# Nanobody design against a bacterial DUF302 domain-containing protein

The target is a bacterial DUF302 domain-containing protein: MQEAEEAITAALKDVGFGILTRIDVAETLKKKIDLDRAPYVILGACNPKIAGHAIGMEADLGLLLPCNVVVRINDAGATEVAVVNAMQMLSVVGRNDMLEMAMQVNGLMKQALAAVAK

The starting nanobody, numbered sequentially along its chain: QLQLQESGPGLVKPSETLSLTCTVSGGSVSSRNNYWGWIRQPPGKGLEWIGHIDDDGSTYYNPSLENRVTISVDTSKNQFSLKLSSVTAADTAVYYCARGKTTGFAISINLGGYRGQGTLVTVSS

Backbone model:
Amino acid sequence: MQEAEEAITAALKDVGFGILTRIDVAETLKKKIDLDRAPYVILGACNPKIAGHAIGMEADLGLLLPCNVVVRINDAGATEVAVVNAMQMLSVVGRNDMLEMAMQVNGLMKQALAAVAK
Amino acid sequence: QLQLQESGPGLVKPSETLSLTCTVSGGSVSSRNNYWGWIRQPPGKGLEWIGHIDDDGSTYYNPSLENRVTISVDTSKNQFSLKLSSVTAADTAVYYCARGKTTGFAISINLGGYRGQGTLVTVSS
Repeated sequence: MQEAEEAITAALKDVGFGILTRIDVAETLKKKIDLDRAPYVILGACNPKIAGHAIGMEADLGLLLPCNVVVRINDAGATEVAVVNAMQMLSVVGRNDMLEMAMQVNGLMKQALAAVAK
Repeated sequence: QLQLQESGPGLVKPSETLSLTCTVSGGSVSSRNNYWGWIRQPPGKGLEWIGHIDDDGSTYYNPSLENRVTISVDTSKNQFSLKLSSVTAADTAVYYCARGKTTGFAISINLGGYRGQGTLVTVSS
């Protein structure tokens, strides 16, 4: 868990995404409702140049931002790292002129994921 | 389960085309929600992403390489391939093929089963 979180944070920085938010879901659920679960962390990643341009195109886009990344332990005990599919996320906006940006974000995210895999 | 095996020549001459094949076993290269990729690690350097091909045939290449890269799928052989043209000594690296998932809302990897074992390709006269 911790090694994977550190690796994805570094890989995202290398492709221009800084981590703005962090939520430890497992810790929060234990504290709030005494629920035990496998580790689950949400990281909010942002590329300021991409985000600034995107918000300029669609002012309320912050409802879908930042780009969330999940680091979790699955039922088999393996670590999974997932990022939002920007093509699907931005399709909710209903604008065809955002497709190239979504493809760019997905490409950068796949690049970051490749750097974490070992 | 699903396994990836790189194959191809270990030595390529400068200006020629590097050609590698990845054989997929324990699953199908045409399975939905998978993307197939190539990464490399030059000696003494970190991993470098080369590109991916999605299950719909769409390709995405590293901009620094995109003029020289072709990734393709051969469903009849359950393989996908890398061609990198006009190679130089800078293209010497361990090359890995890789598999990730793209679902409706997520792009994900499992950190124990993302890539193959790797194959060294040396570019030398």

All structures and outcomes here are computed predictions, and none has been confirmed by experiment.

## Candidate 1

Problem: The binder takes two swaps, H to L at position 52 in CDR2 and N to W at position 110 in CDR3. H52 rests against the target's helical K110, while binder N110 grazes target N74, A78, T79 and E80. What do more hydrophobic side chains do here?

Solution: The candidate comes out far behind in the prediction, so the starting design remains the reference. The binder cannot be placed reliably. Losing the histidine contact or adding tryptophan's bulk could be responsible.

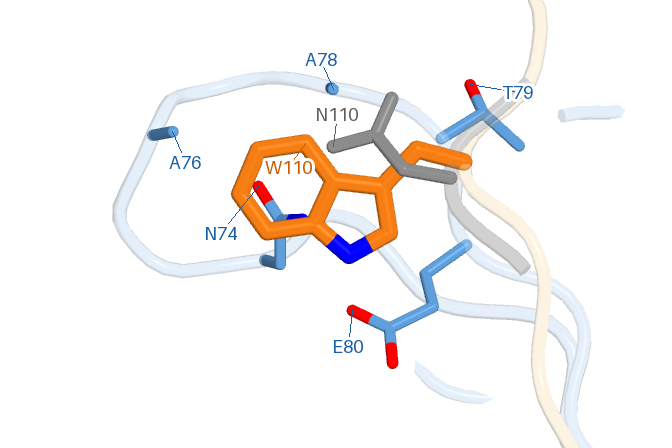
N to W at position 110, with the old side chain gray, the new one orange, and target N74, A76, A78, T79 and E80 blue. Throughout, dashed lines are the polar contacts of just the one model drawn; some don't hold up in repeat predictions, and the text doesn't count them.

## Candidate 2

Problem: Binder Y35 in CDR1 lies against target K110, and binder F105 in CDR3 shares a backbone hydrogen bond with target N85. What follows from Y to I at position 35 plus F to L at position 105?

Solution: Predicted affinity is far lower, and the reference stands. No trustworthy complex emerges. Either aromatic ring might matter, but this pair cannot tell us which.

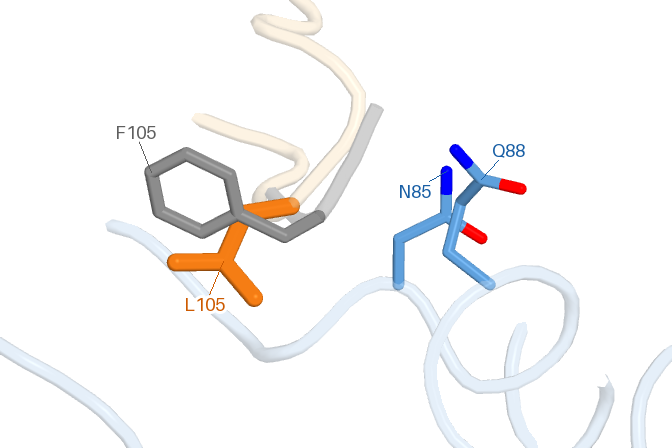
F to L at position 105, beside target N85 and Q88.

## Candidate 3

Problem: In CDR3, binder I109 pairs its backbone with target strand residue V81 and nestles against target L113 and A117. Does I to L at position 109 make a difference?

Solution: The modelled interface deteriorates sharply, and the swap is dropped. With no dependable arrangement to inspect, we can only infer why. Isoleucine branches next to the backbone, which favors strands, and leucine, though equal in size, may fit this spot poorly.

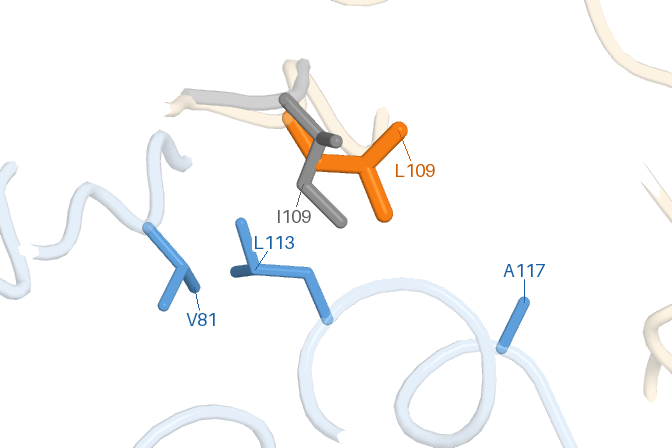
I to L at position 109, among target V81, L113 and A117.

## Candidate 4

Problem: Binder G104 in CDR3 only brushes target N85 and Q88. How does G to P at position 104 fare?

Solution: It comes out ahead in the prediction and becomes the reference. The proline sits against target Q88, and binder framework residue L47 gains contact with target K118. The ring probably adds packing surface while stiffening the loop in a suitable shape.

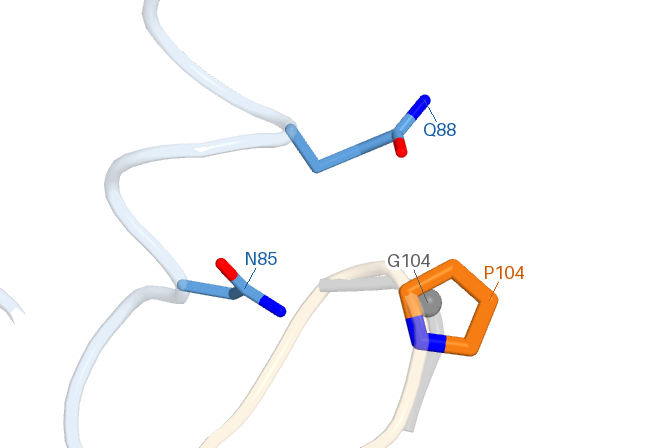
G to P at position 104, near target N85 and Q88.

## Candidate 5

Problem: Binder D54 in CDR2 forms a salt bridge with target K110, and binder P104 meets target Q88. What happens with D to R at position 54 and P to R at position 104?

Solution: By the model, this candidate is far less likely to bind, and neither swap is kept. Its placement is uncertain. Arginine at 54 may repel the target lysine, and removing proline may loosen the loop, but these effects are not separated.

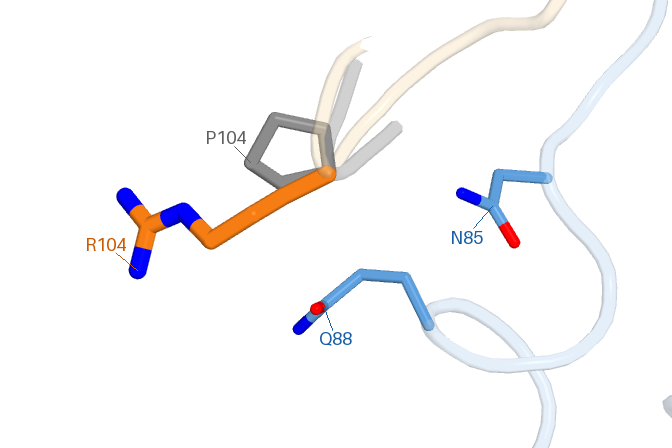
P to R at position 104, with target N85 and Q88.

## Candidate 6

Problem: In CDR3, binder T103 and F105 both hydrogen-bond to target N85 through their backbones. What comes of T to L at position 103 with F to S at position 105?

Solution: Predicted affinity falls steeply, leaving the reference in place. No convincing binding geometry appears. Perhaps one or both side chains help shape the loop that presents those backbone bonds.

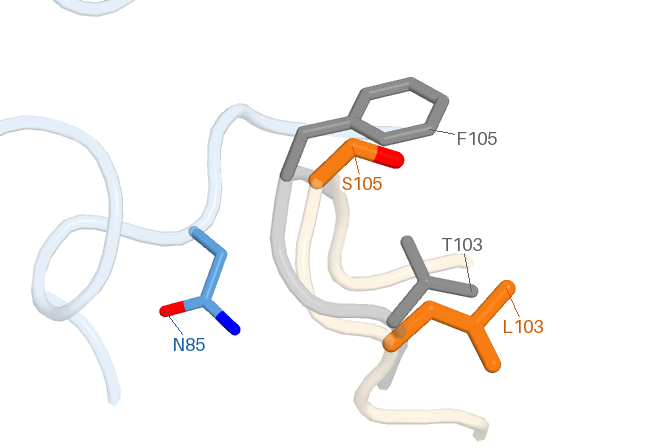
F to S at position 105 and T to L at position 103, around target N85.

## Candidate 7

Problem: Now take S to G at position 30 in CDR1, with F to L at position 105. Binder S30 has no consistent target contact, while F105 has its backbone bond to target N85. Where does this pair land?

Solution: The modelled interface improves, and both swaps enter the reference. Binder L105 keeps the bond and G30 makes no lasting contact, so contacts do not explain the gain. Leucine's acceptability here suggests that losing binder Y35 hurt candidate 2, although the surrounding sequence differs.

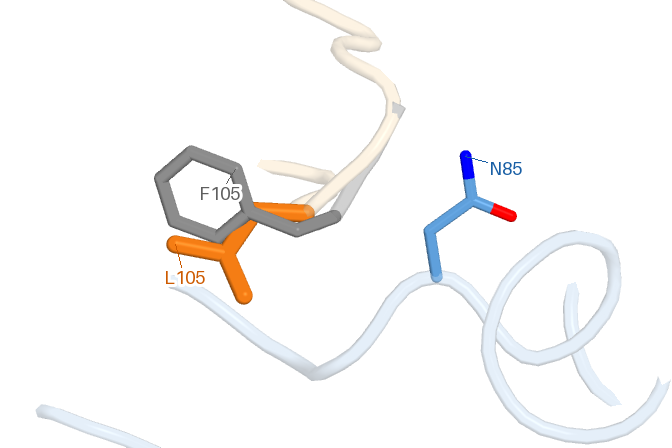
F to L at position 105, next to target N85.

## Candidate 8

Problem: Binder T103 reaches target N85 through a backbone hydrogen bond. What does a negative charge do, with T to D at position 103?

Solution: Predicted affinity is about the same, so the reference keeps threonine. Aspartate makes the same bond, which presumably needs no threonine side chain.

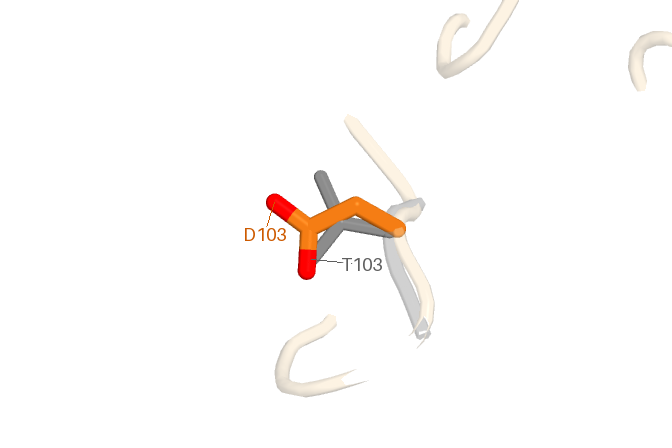
T to D at position 103, with no target residue close enough to draw.

## Candidate 9

Problem: Binder Y60 in CDR2 lightly touches target M103, and binder T102 in CDR3 skims target N85 and K110. How do Y to D at position 60 and T to I at position 102 compare with the reference?

Solution: The pair is more likely to bind, by the model, and is carried forward. Binder D60 just reaches target G107, while I102 retains threonine's faint contacts. An acid near target K110 might help, as might a more hydrophobic loop residue, but neither swap can be credited alone.

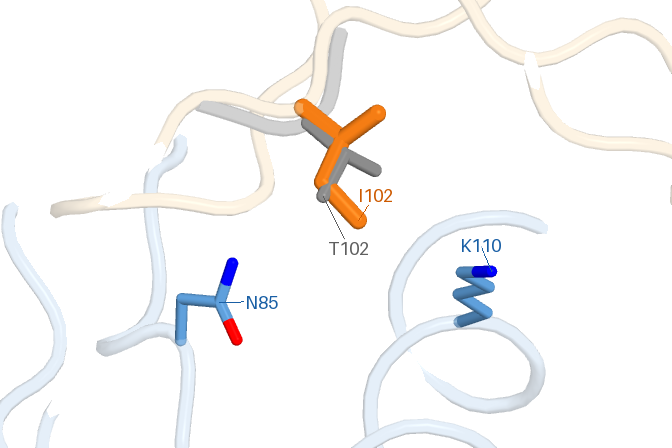
T to I at position 102, near target N85 and K110.

## Candidate 10

Problem: Binder T103 still makes its backbone bond to target N85. Does a longer acid, T to E at position 103, change anything?

Solution: The prediction is essentially a tie, and the reference is unchanged. Glutamate preserves the bond, and its extra reach apparently finds no new partner.

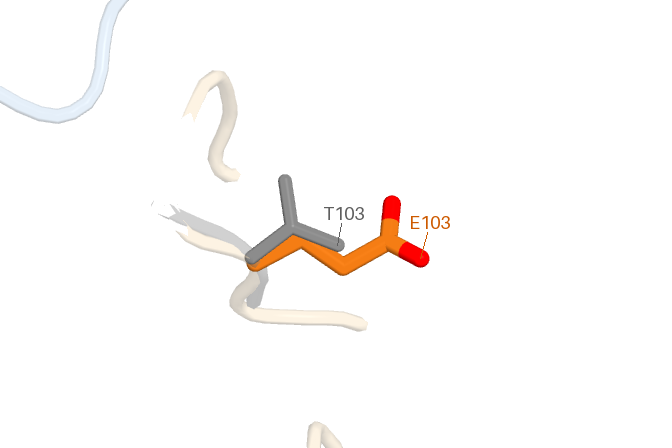
T to E at position 103, with no target residue within drawing range.

## Candidate 11

Problem: Consider T to H at position 103 together with S to T at position 108. Binder T103 bonds to target N85, and binder S108, also in CDR3, lies against target strand residue A82. What is the effect of enlarging both?

Solution: The candidate comes out behind in the prediction and is set aside. Both contacts persist, so they do not account for the loss. The histidine ring or threonine's extra methyl group may fit awkwardly.

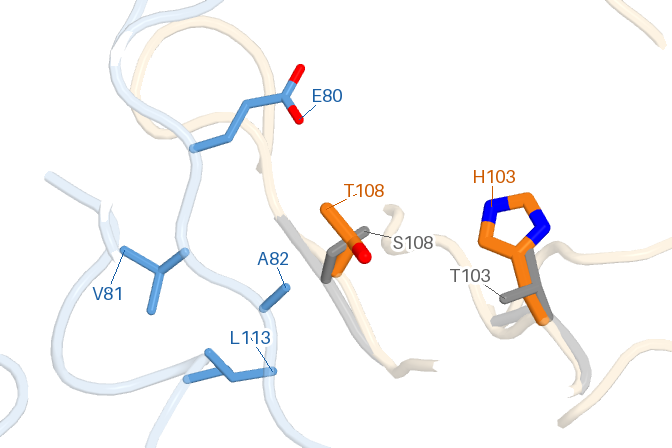
S to T at position 108 and T to H at position 103, with target E80, V81, A82 and L113.

## Candidate 12

Problem: What about T to P at position 103, where the binder's backbone bonds to target N85 just before binder P104?

Solution: Predicted affinity is much lower, and threonine stays. The model finds no reliable placement. Aspartate, glutamate and histidine all retain the backbone bond, whereas proline lacks an amide hydrogen and restricts backbone angles, so it plausibly disrupts the bond or the loop's shape.

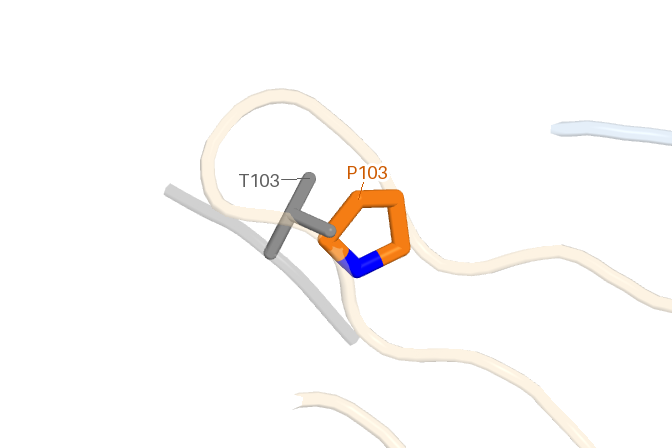
T to P at position 103, with no target residue near enough to show.

## Candidate 13

Problem: Binder N34 in CDR1 has no stable contact with the target. How does N to D at position 34 turn out?

Solution: The modelled interface deteriorates, and the reference holds. The aspartate also lacks a steady partner, although binder D60 gains a salt bridge with target K110 and binder N110 settles against target E80. These gains leave the decline unexplained; the charge may disturb the binder's own loops.

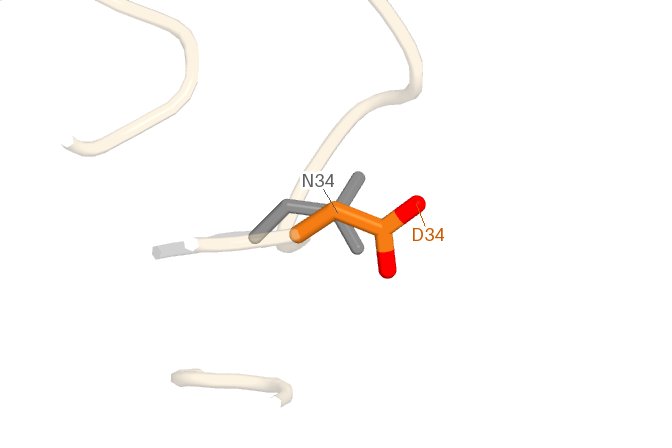
N to D at position 34, with no target residue close enough to appear.

## Candidate 14

Problem: Binder G113 in CDR3 likewise makes no persistent target contact. What does G to D at position 113 do?

Solution: Predicted affinity is higher, making this the new reference. The aspartate itself does not engage the target steadily. Binder N110 gains contact with target E80, while binder L111 loses contact with target A4. The benefit is probably indirect, perhaps through a less flexible loop.

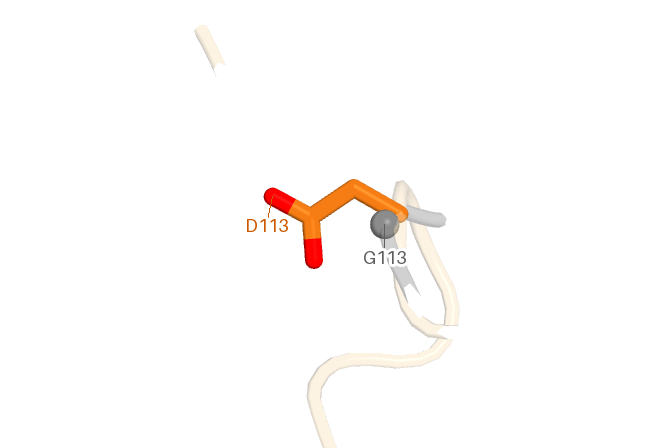
G to D at position 113, with no target residue in drawing distance.

## Candidate 15

Problem: Binder Y35 leans on target K110, and binder A106 in CDR3 grazes target A82, V83, V84 and N85. What results from Y to T at position 35 and A to Q at position 106?

Solution: The candidate finishes far behind in the prediction, and both swaps are discarded. Binder Q106 meets target A82, but binder T35 loses touch with target K110, and binder D54 loses its salt bridge to that lysine. Binder W49 now touches the lysine, binder D60 forms a salt bridge with it, and binder L47 gains a backbone hydrogen bond to target Q111, evidently without compensating. As in candidate 2, losing tyrosine is the suspect, though that change is never isolated.

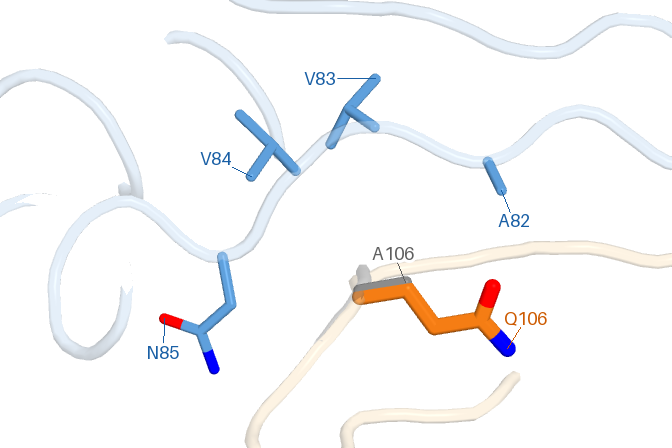
A to Q at position 106, alongside target A82, V83, V84 and N85.

## What this target wants from a binder

Candidate 14 is the best overall, far ahead of the start in the prediction, with a confidently modelled interface. It carries S to G at position 30, Y to D at position 60, T to I at position 102, G to P at position 104, F to L at position 105 and G to D at position 113.

Its sequence: QLQLQESGPGLVKPSETLSLTCTVSGGSVGSRNNYWGWIRQPPGKGLEWIGHIDDDGSTDYNPSLENRVTISVDTSKNQFSLKLSSVTAADTAVYYCARGKITPLAISINLGDYRGQGTLVTVSS

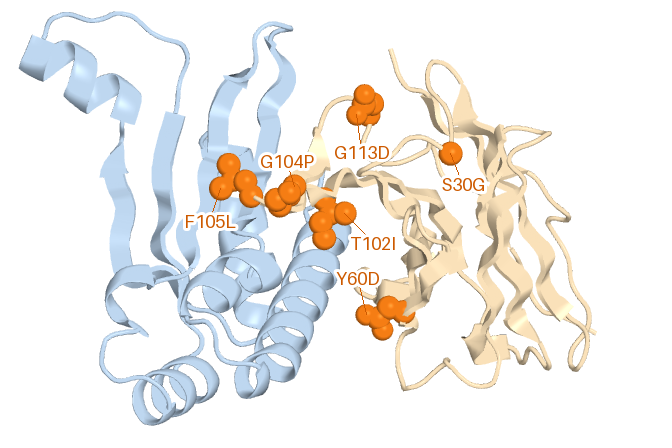
The whole final complex, with the target pale blue, the binder pale orange and side chains that differ from the start as orange spheres.

The predictions favor a CDR3 that runs along the target's strand, with binder I107, I109 and L111 pairing their backbones with target V83, V81 and T79. Their hydrophobic side chains cover a patch that includes target L113 and V116, and position 109 strongly prefers isoleucine to leucine. Nearby, the model favors proline at binder position 104 against target Q88, flanked by backbone bonds from positions 103 and 105 to target N85. Threonine or an acid serves at 103, and leucine is acceptable at 105.

On the target's helix, the favored designs surround K110 with the binder's aromatic Y35 and H52 and acidic D54. Binder framework residues I39, L47 and W49 add packing against target A114, A115 and Q111.

The predictions argue against proline at binder position 103 and aspartate at 34. On the weaker evidence of paired swaps, they also discourage replacing the residues around target K110. Extra contacts alone do not guarantee higher predicted affinity, and positions with no steady target contact can shift it either way.